The target is the bacterial large ribosomal subunit protein uL22.

Target sequence: MEAKAVAKHVRISARKARLVANEVRGYGYQEAMDILKFTNKKASDMIIDLLNSAVSNAIQVNENVNPQDLFISKIYVDDGPIMKRYRPRARGRASRIRKRLSHITLVLSDKAKETEGK

Starting nanobody, numbered sequentially along the chain: EVQLQASGGGFVQPGGSLRLSCAASGYTSDFLEMGWFRQAPGKEREFVSAIRIRLIPRTYYADSVKGRFTISRDNSKNTVYLQMNSLRAEDTATYYCAPRAIATSNFRAEWFDYWGQGTQVTVSS

This is the structural model for those sequences.
């Protein structure tokens, strides 16, 4: 079984988010939480929230899932859109600001292979 | 291609010791854990020990070997060792090493990706 969670429009660069995401790929839920709490970076908190959301989603799909069997089978970061915002200025002018956004996708699985033989 | 070379098996009397080695070659940068399993004739492959080979080191042991076996690694040689002390006849088996790209506390054999050829350990009077 798989359970997915996505965080869109996260205010962090994809490069910084990928550094943390790469640290936890392949780890079980408990092990990943330990790593993230120890890492103490902005992206770590974001991924902790995402991981908890994915666990909640897994339980909703199958209430009998054992959290000990869940591991991060996929985690990746995409560049999101550049958010263009306008700050009002005198005489009807506005200045444009750009915010770097990312999308983080996390997938939990309870098996080493997605297509386990029946 | 990933290749695993398990070695160090042999014939030993009860109470004796052996040190097994597992050298990995090929694409090994994704491996997070290395496990030792054993299989006696007519039995299913069973978990013996595992070591986390990245980040915070952790070691794991099956209850049947805890206190007698010690798993370790040599980062400079990309090699994992299993020191087996106080060997018993029940430890007779083919010992396999297997890496995996996940790190969990679930050590069923289906959770390991690659299997090398085993090394025979025989404990007899």
């Amino acid at each position: 079984m798989e359970a997915k969670a996505v965080a869109k429009h996260v205010r962090i660069s994809a490069r910084k988010a990928r550094l943390v995401a790469n640290e936890v790929r392949g780890y079980g839920y408990q092990e990943a939480m330990d790593i993230l709490k120890f890492t103490n970076k902005k992206a770590s908190d974001m991924i902790i929230d995402l991981l908890n959301s994915a666990v909640s989603n897994a339980i909703q799909v199958n209430e009998n899932v054992n959290p000990q069997d869940l591991f991060i089978s996929k985690i990746y970061v995409d560049d999101g859109p550049i958010m263009k915002r306008y700050r009002p200025r005198a005489r009807g002018r506005a200045s444009r600001i750009r915010k770097r956004l990312s999308h983080i996708t996390l997938v939990l699985s309870d098996k080493a292979k997605e297509t386990e033989g029946k | 291609e990933v290749q695993l070379q398990a070695s160090g098996g042999g014939f030993v009397q009860p109470g004796g010791s052996l040190r097994l080695s597992c050298a990995a070659s090929g694409y090994t940068s994704d491996f997070l854990e290395m496990g030792w399993f054993r299989q006696a004739p007519g039995k299913e492959r069973e978990f013996v020990s595992a070591i986390r080979i990245r980040l915070i080191p952790r070691t794991y042991y099956a209850d049947s070997v805890k206190g007698r076996f010690t798993i370790s690694r040599d980062n400079s040689k990309n090699t994992v060792y299993l020191q087996m002390n106080s060997l018993r006849a029940e430890d007779t088996a083919t010992y396999y090493c297997a890496p995996r790209a996940i790190a969990t506390s679930n050590f069923r054999a289906e959770w390991f990706d690659y299997w090398g050829q085993g090394t025979q350990v025989t404990v007899s009077s």

Every structure and every change in binding described here comes from computation, not experiment.

## Candidate 1: Leu55Glu, Ile102Tyr, Trp111Val

The first candidate combines Leu55Glu in the nanobody's CDR2 loop with Ile102Tyr and Trp111Val in CDR3. Predicted binding is probably weaker. Neither this candidate nor the starting design can be placed reliably on the target, so contacts offer no explanation. The start remains the running best.

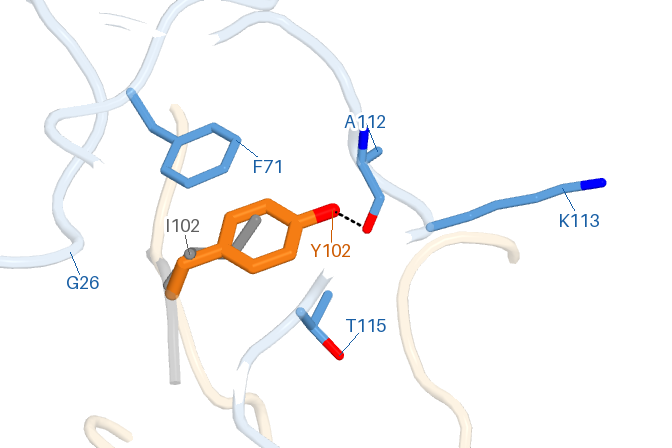
Ile102Tyr near target Gly26, Phe71 and Ala112, with the old side chain gray, the new one orange and target residues blue. Throughout, dashed lines are the polar contacts of just the one model drawn; the text goes by what most predictions agree on, which may be fewer bonds.

## Candidate 2: Ala101Arg

Ala101Arg, in CDR3, is predicted to boost binding and gives a new running best. The nanobody now takes a defined position on the target. The arginine's own surroundings don't explain the gain, since it lies near target Lys118, another positive charge.

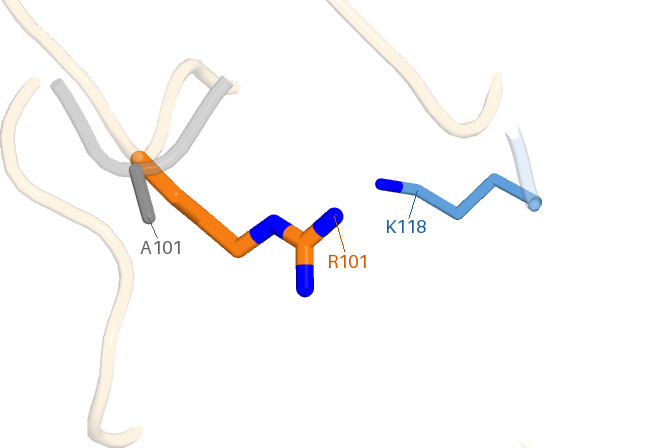
Ala101Arg and target Lys118.

## Candidate 3: Ile102Asp

With Ile102Asp, one step along CDR3, predicted affinity falls sharply. In the running best, the isoleucine rests against target Phe71 and Glu114; with aspartate, the model finds no dependable placement. A short, charged side chain is probably a poor partner for the phenylalanine ring.

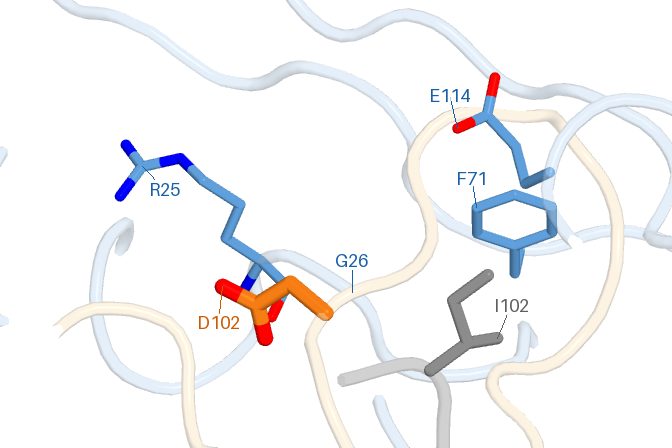
Ile102Asp, overlaid on the earlier pose, with target Arg25, Gly26, Phe71 and Glu114.

## Candidate 4: Ile102Thr

Ile102Thr makes the nanobody far less likely to bind, by the model, and again the placement becomes uncertain. Threonine branches as isoleucine does, but is smaller and carries a hydroxyl. Together with aspartate, it suggests that the spot beside target Phe71 needs enough nonpolar surface, and that being uncharged is not sufficient.

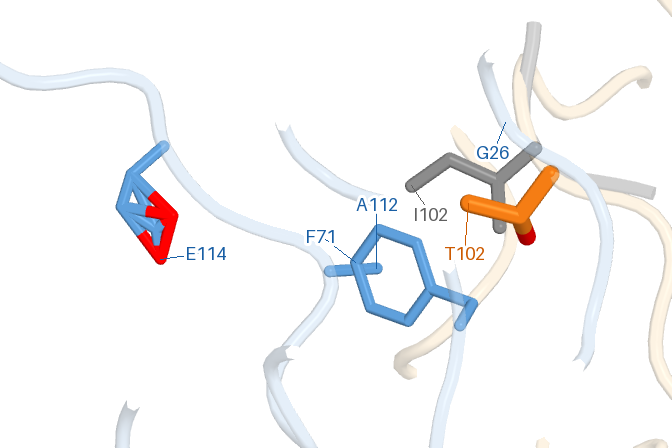
Ile102Thr with target Gly26, Phe71, Ala112 and Glu114.

## Candidate 5: Glu33Leu, Tyr114Leu

Pairing Glu33Leu in CDR1 with Tyr114Leu in CDR3 is strongly disfavored by the calculation. The glutamate only grazes target Tyr27 and the binder's tyrosine has no consistent partner on the target, yet replacing both leaves the complex ill defined. These sparse contacts don't explain it; one or both residues may support the loops' shape.

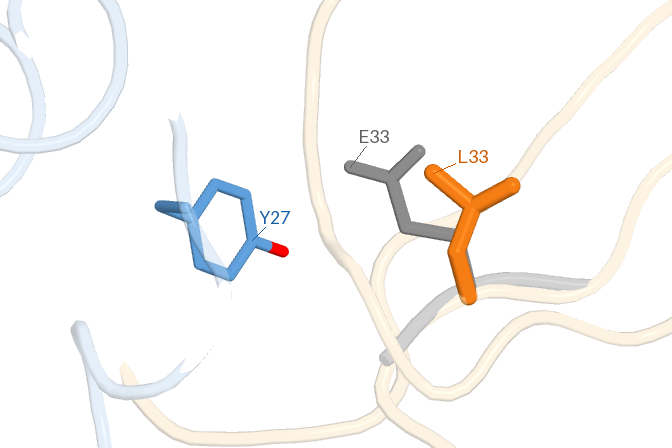
Glu33Leu, overlaid on the earlier pose, with target Tyr27.

## Candidate 6: Ile56Leu, Asp113Glu

Ile56Leu in CDR2 and Asp113Glu in CDR3 leave predicted binding about the same, and neither is kept. The pose shifts, and position 56 trades target Glu23 and Thr39 for Asp34 and Ile35, on a helix. Position 113 loses its salt bridge to target Lys118, while binder Leu55 gains contact with target Tyr27 and Ile35. Gains and losses may cancel.

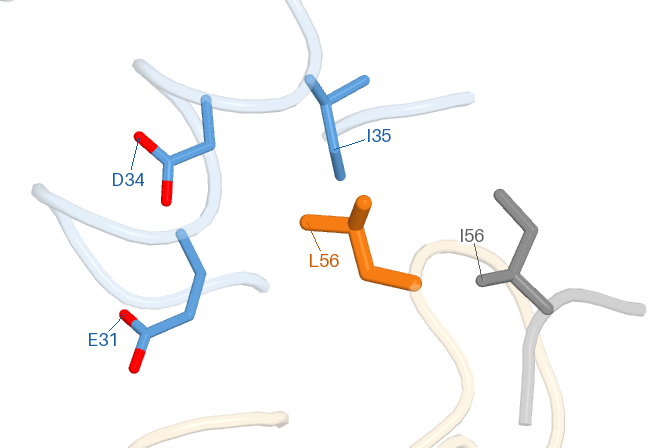
Ile56Leu with target Glu31, Asp34 and Ile35, the old binder overlaid on the new pose.

## Candidate 7: Leu55Gly, Trp111Tyr, Asp113Ala

Leu55Gly, Trp111Tyr and Asp113Ala together are predicted to diminish binding. In a shifted pose, glycine gives up a faint contact with target Glu23. The tyrosine exchanges tryptophan's contact with target Lys111 for one with Ala112 and a hydrogen bond to the Asp110 backbone. The alanine meets target Thr115 but cannot form the salt bridge to Lys118. No single mutation can be blamed.

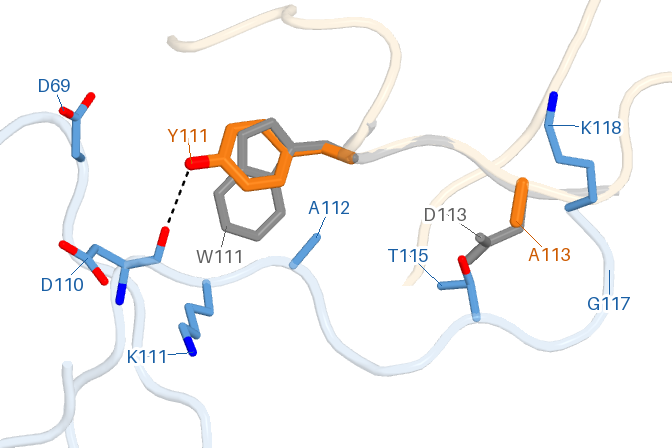
Trp111Tyr and Asp113Ala with target Asp110, Lys111, Ala112, Thr115 and Lys118, the old binder overlaid on the new pose.

## Candidate 8: Arg54Tyr, Arg58Tyr, Asp113Gly

When Arg54Tyr and Arg58Tyr in CDR2 join Asp113Gly, predicted binding is weaker. The nanobody moves, and position 54 brushes target Tyr27 instead of Asn22 and Glu23, while position 58 loses its light contact with target Asp34 and Ile35. The glycine only skims target Glu116. The salt bridge to Lys118 is gone, this time with apparently little to compensate.

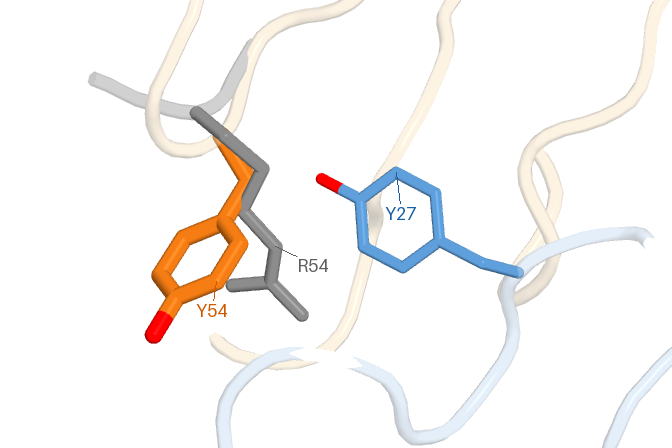
Arg54Tyr with target Tyr27, the old binder overlaid on the new pose.

## Candidate 9: Arg52Met, Arg58Lys

With Arg52Met and Arg58Lys, both in CDR2, predicted affinity rises, and the pair joins Ala101Arg in the running best. Binder Arg52 has a salt bridge to target Glu23 and hydrogen bonds to that residue's backbone and to Tyr27. Methionine gives these up and lies against target Tyr27 and Glu31. The lysine, like the arginine before it, makes only light contact around target Asp34.

As the pose shifts, binder Leu55 settles onto target Tyr27 and Ile35, and binder Ile102 onto Gly26. A flexible, nonpolar methionine may allow a closer fit without the cost of burying a charge, though this candidate cannot separate the two mutations.

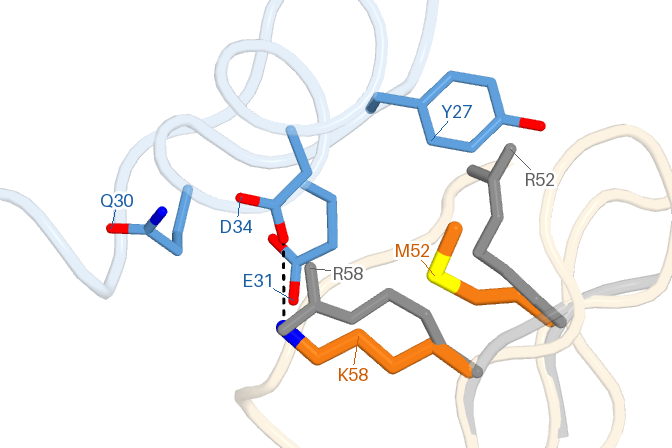
Arg52Met and Arg58Lys with target Tyr27, Gln30, Glu31 and Asp34, the old binder overlaid on the new pose.

## Candidate 10: Leu55Pro, Ile56Trp, Trp111Leu

The combination of Leu55Pro, Ile56Trp and Trp111Leu is favored by the calculation and becomes the running best. Proline keeps the contacts with target Tyr27 and Ile35, drops Glu23 and may stiffen CDR2. Where isoleucine meets only target Ile35, the broad tryptophan ring covers Asp34, Ile35 and Phe38, plausibly burying more of the helix.

In CDR3, the leucine sits against target Lys111 and Ala112, rather than Phe71, Asp110 and Ala112. New hydrogen bonds link the binder's Arg54 backbone to target Tyr27, and binder Asn106 to the target's Asp69 backbone. The credit belongs to the set.

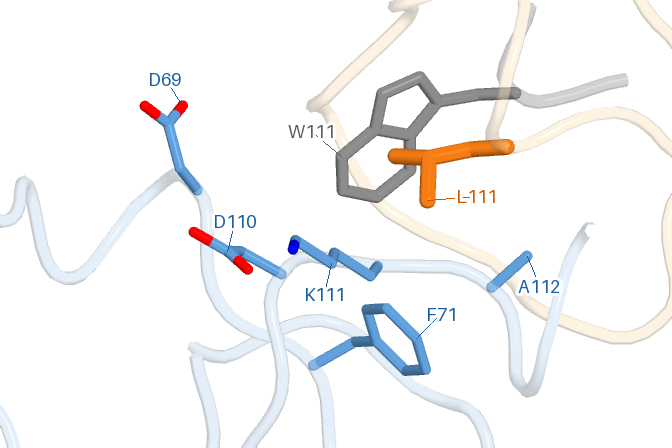
Trp111Leu with target Asp69, Phe71, Asp110, Lys111 and Ala112.

## Candidate 11: Arg54Lys, Ala103Gly, Asn106Ser

Arg54Lys in CDR2, with Ala103Gly and Asn106Ser in CDR3, gives weaker predicted binding. The backbone hydrogen bonds survive, from position 54 to target Tyr27 and from 103 to target Gly26 and Gly28. But glycine lacks the methyl group that alanine sets against Tyr27, and the shorter serine loses asparagine's hydrogen bond and close fit with target Asp69. Either loss could contribute.

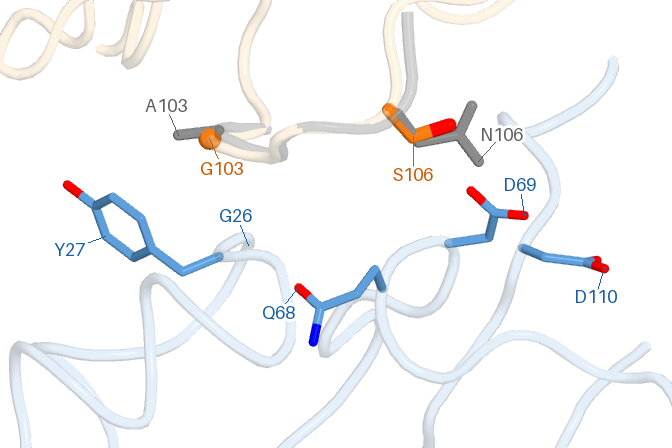
Ala103Gly and Asn106Ser with target Gly26, Tyr27, Gln68 and Asp69.

## Candidate 12: Pro55His, Ser105Phe, Asp113Pro

Pro55His, Ser105Phe and Asp113Pro are predicted to diminish binding greatly. Histidine keeps proline's partners and adds hydrogen bonds to target Glu23. Phenylalanine meets target Gln68, but the bond from the Ser105 backbone to target Glu31 disappears, as does that from binder Arg54 to Tyr27. Position 113 stays off the target, although proline could distort CDR3. New contacts do not guarantee a better design.

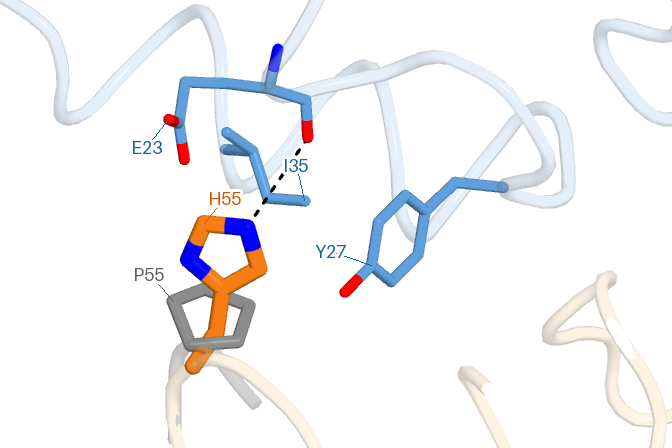
Pro55His with target Glu23, Tyr27 and Ile35.

## Candidate 13: Thr104Lys

Thr104Lys, alone in CDR3, makes predicted affinity fall steeply. The threonine sits loosely among target Gly28, Glu31, Gln68, Leu70 and Phe71. Lysine leans on Phe71 and hydrogen bonds to the target's Asp69 backbone, while binder Asn106 loses its hold there. The long, charged side chain seems to displace a useful neighbor.

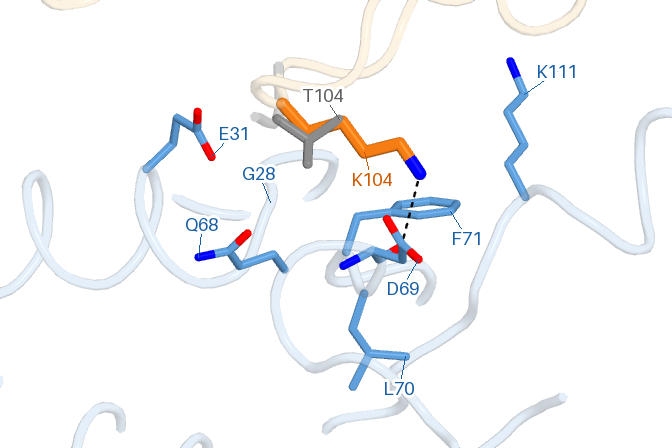
Thr104Lys with target Gly28, Glu31, Gln68, Asp69, Leu70 and Phe71.

## Candidate 14: Pro55Leu, Ala103Gly, Asp113Glu

Carrying Pro55Leu, Ala103Gly and Asp113Glu, this candidate is much less likely to bind, by the model. Leucine leaves target Tyr27 and Ile35 and merely grazes Glu23, while the glutamate brushes target Lys113. Tyr27 also loses the alanine's methyl group and its hydrogen bond to binder Arg54. A loosened grip on this tyrosine is a plausible cause.

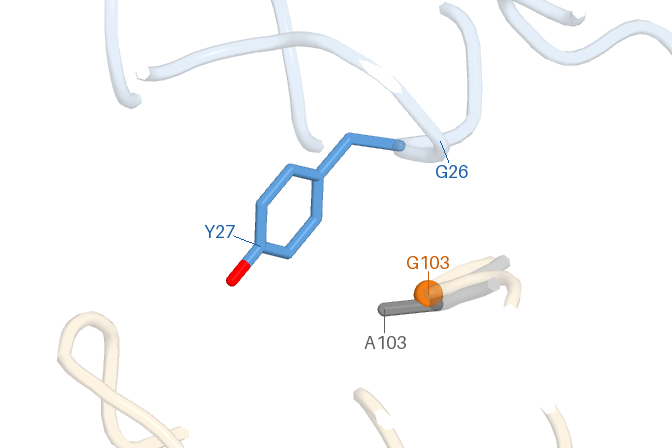
Ala103Gly with target Gly26 and Tyr27.

## Candidate 15: Phe112Tyr

Phe112Tyr in CDR3 leaves predicted affinity essentially unchanged. Neither ring makes lasting contact with the target, so the added hydroxyl appears to have nothing to offer. The running best keeps phenylalanine.

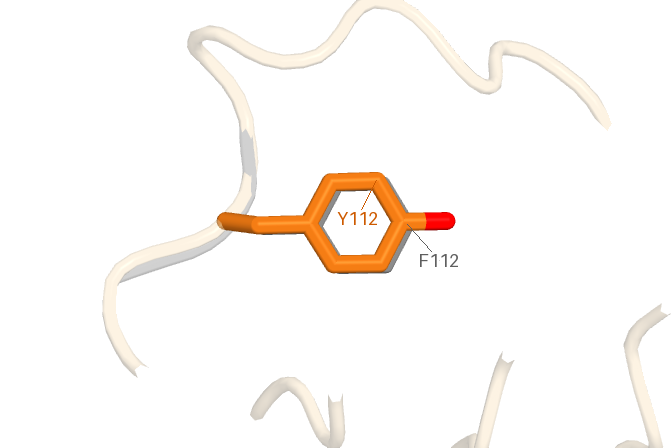
Phe112Tyr, with no target residue near enough to draw.

## Candidate 16: Arg54Leu, Phe112Val

With Arg54Leu and Phe112Val, predicted binding is far weaker. Their own contacts don't show why: position 54 keeps its backbone bond to target Tyr27, and 112 remains off the interface. Elsewhere, binder Ser105 loses its bond to target Glu31. An aromatic ring at 112 may brace CDR3, but losing the arginine could also matter.

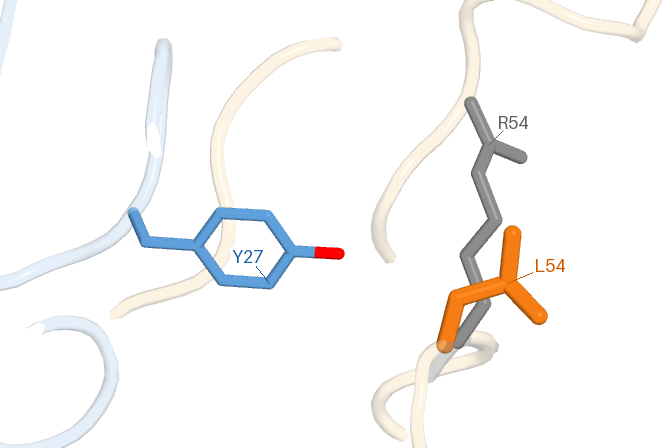
Arg54Leu with target Tyr27.

## Candidate 17: Met52Arg, Ala103Ser, Leu111Trp

Met52Arg and Leu111Trp restore starting residues, alongside Ala103Ser. The calculation strongly disfavors the set. Arginine hardly engages target Tyr27 and Glu31, where methionine fits closely. Serine preserves alanine's contacts, and tryptophan trades target Lys111 for Asp69. Binder Tyr60 loses its hydrogen bond to target Glu31, and binder Trp56 its contact with Asp34. A new salt bridge from binder Arg108 to Asp69 apparently cannot compensate.

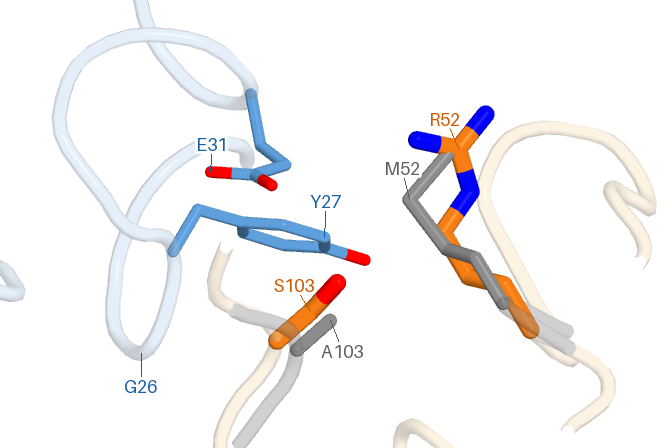
Ala103Ser and Met52Arg with target Gly26, Tyr27 and Glu31.

## Candidate 18: Met52Arg, Trp56Leu

Met52Arg with Trp56Leu brings a large fall in predicted affinity. Arginine only skims target Glu31, and binder Tyr60 again loses its bond there. Leucine holds none of tryptophan's contacts with target Asp34, Ile35 and Phe38. Both mutations plausibly loosen CDR2 from the helix, in unknown proportions.

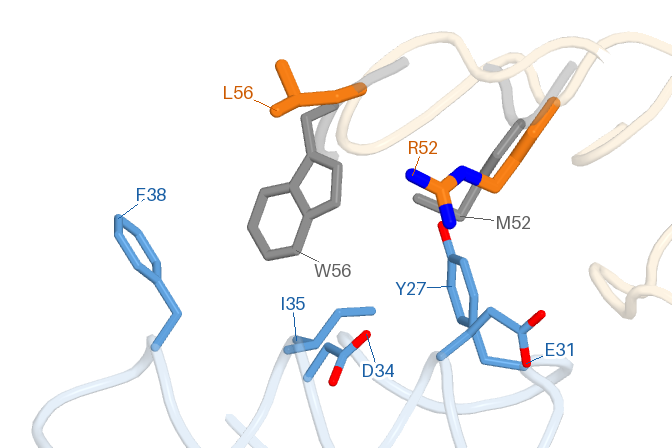
Trp56Leu and Met52Arg with target Tyr27, Glu31, Asp34, Ile35 and Phe38.

## What this target wants

The best design is candidate 10, with far stronger predicted binding than the start. It carries Arg52Met, Leu55Pro, Ile56Trp, Arg58Lys, Ala101Arg and Trp111Leu.

Final sequence: EVQLQASGGGFVQPGGSLRLSCAASGYTSDFLEMGWFRQAPGKEREFVSAIMIRPWPKTYYADSVKGRFTISRDNSKNTVYLQMNSLRAEDTATYYCAPRRIATSNFRAELFDYWGQGTQVTVSS

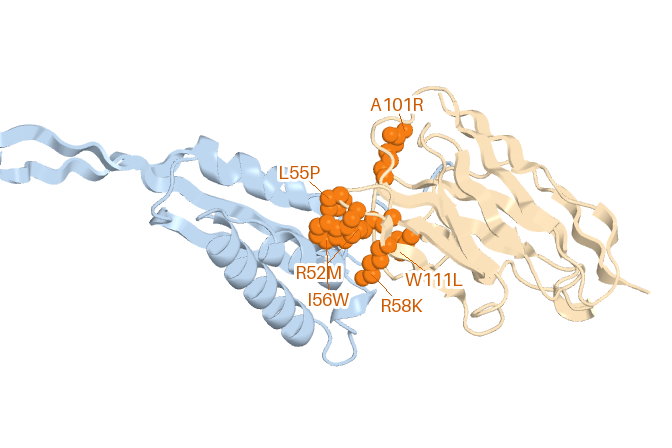
The final complex, with the target pale blue, the binder pale orange and side chains that differ from the start as orange spheres.

The predictions favor a binder that surrounds target Tyr27 with nonpolar side chains, here Leu32, Met52, Pro55 and Ala103. Backbone hydrogen bonds secure that loop, from binder Arg54 to Tyr27 and from Ala103 to target Gly26 and Gly28. On the adjoining helix, the favored design lays a large aromatic, Trp56, across target Asp34, Ile35 and Phe38. Binder Lys58 forms a salt bridge with Asp34, while binder Tyr60 and the Ser105 backbone bond to target Glu31.

In CDR3, the predictions favor hydrophobic Ile102 against target Phe71, a compact Thr104, Asn106 reaching the target's Asp69 backbone, and Leu111 against target Lys111 and Ala112. They also prefer arginine to alanine at binder position 101, for reasons the contacts don't reveal.

They argue most directly against small polar or acidic residues at binder position 102 and lysine at 104. From combined mutations, and so with less certainty, they also discourage arginine at 52, glycine at 103, and giving up Pro55, Trp56 or the aromatic ring at 112.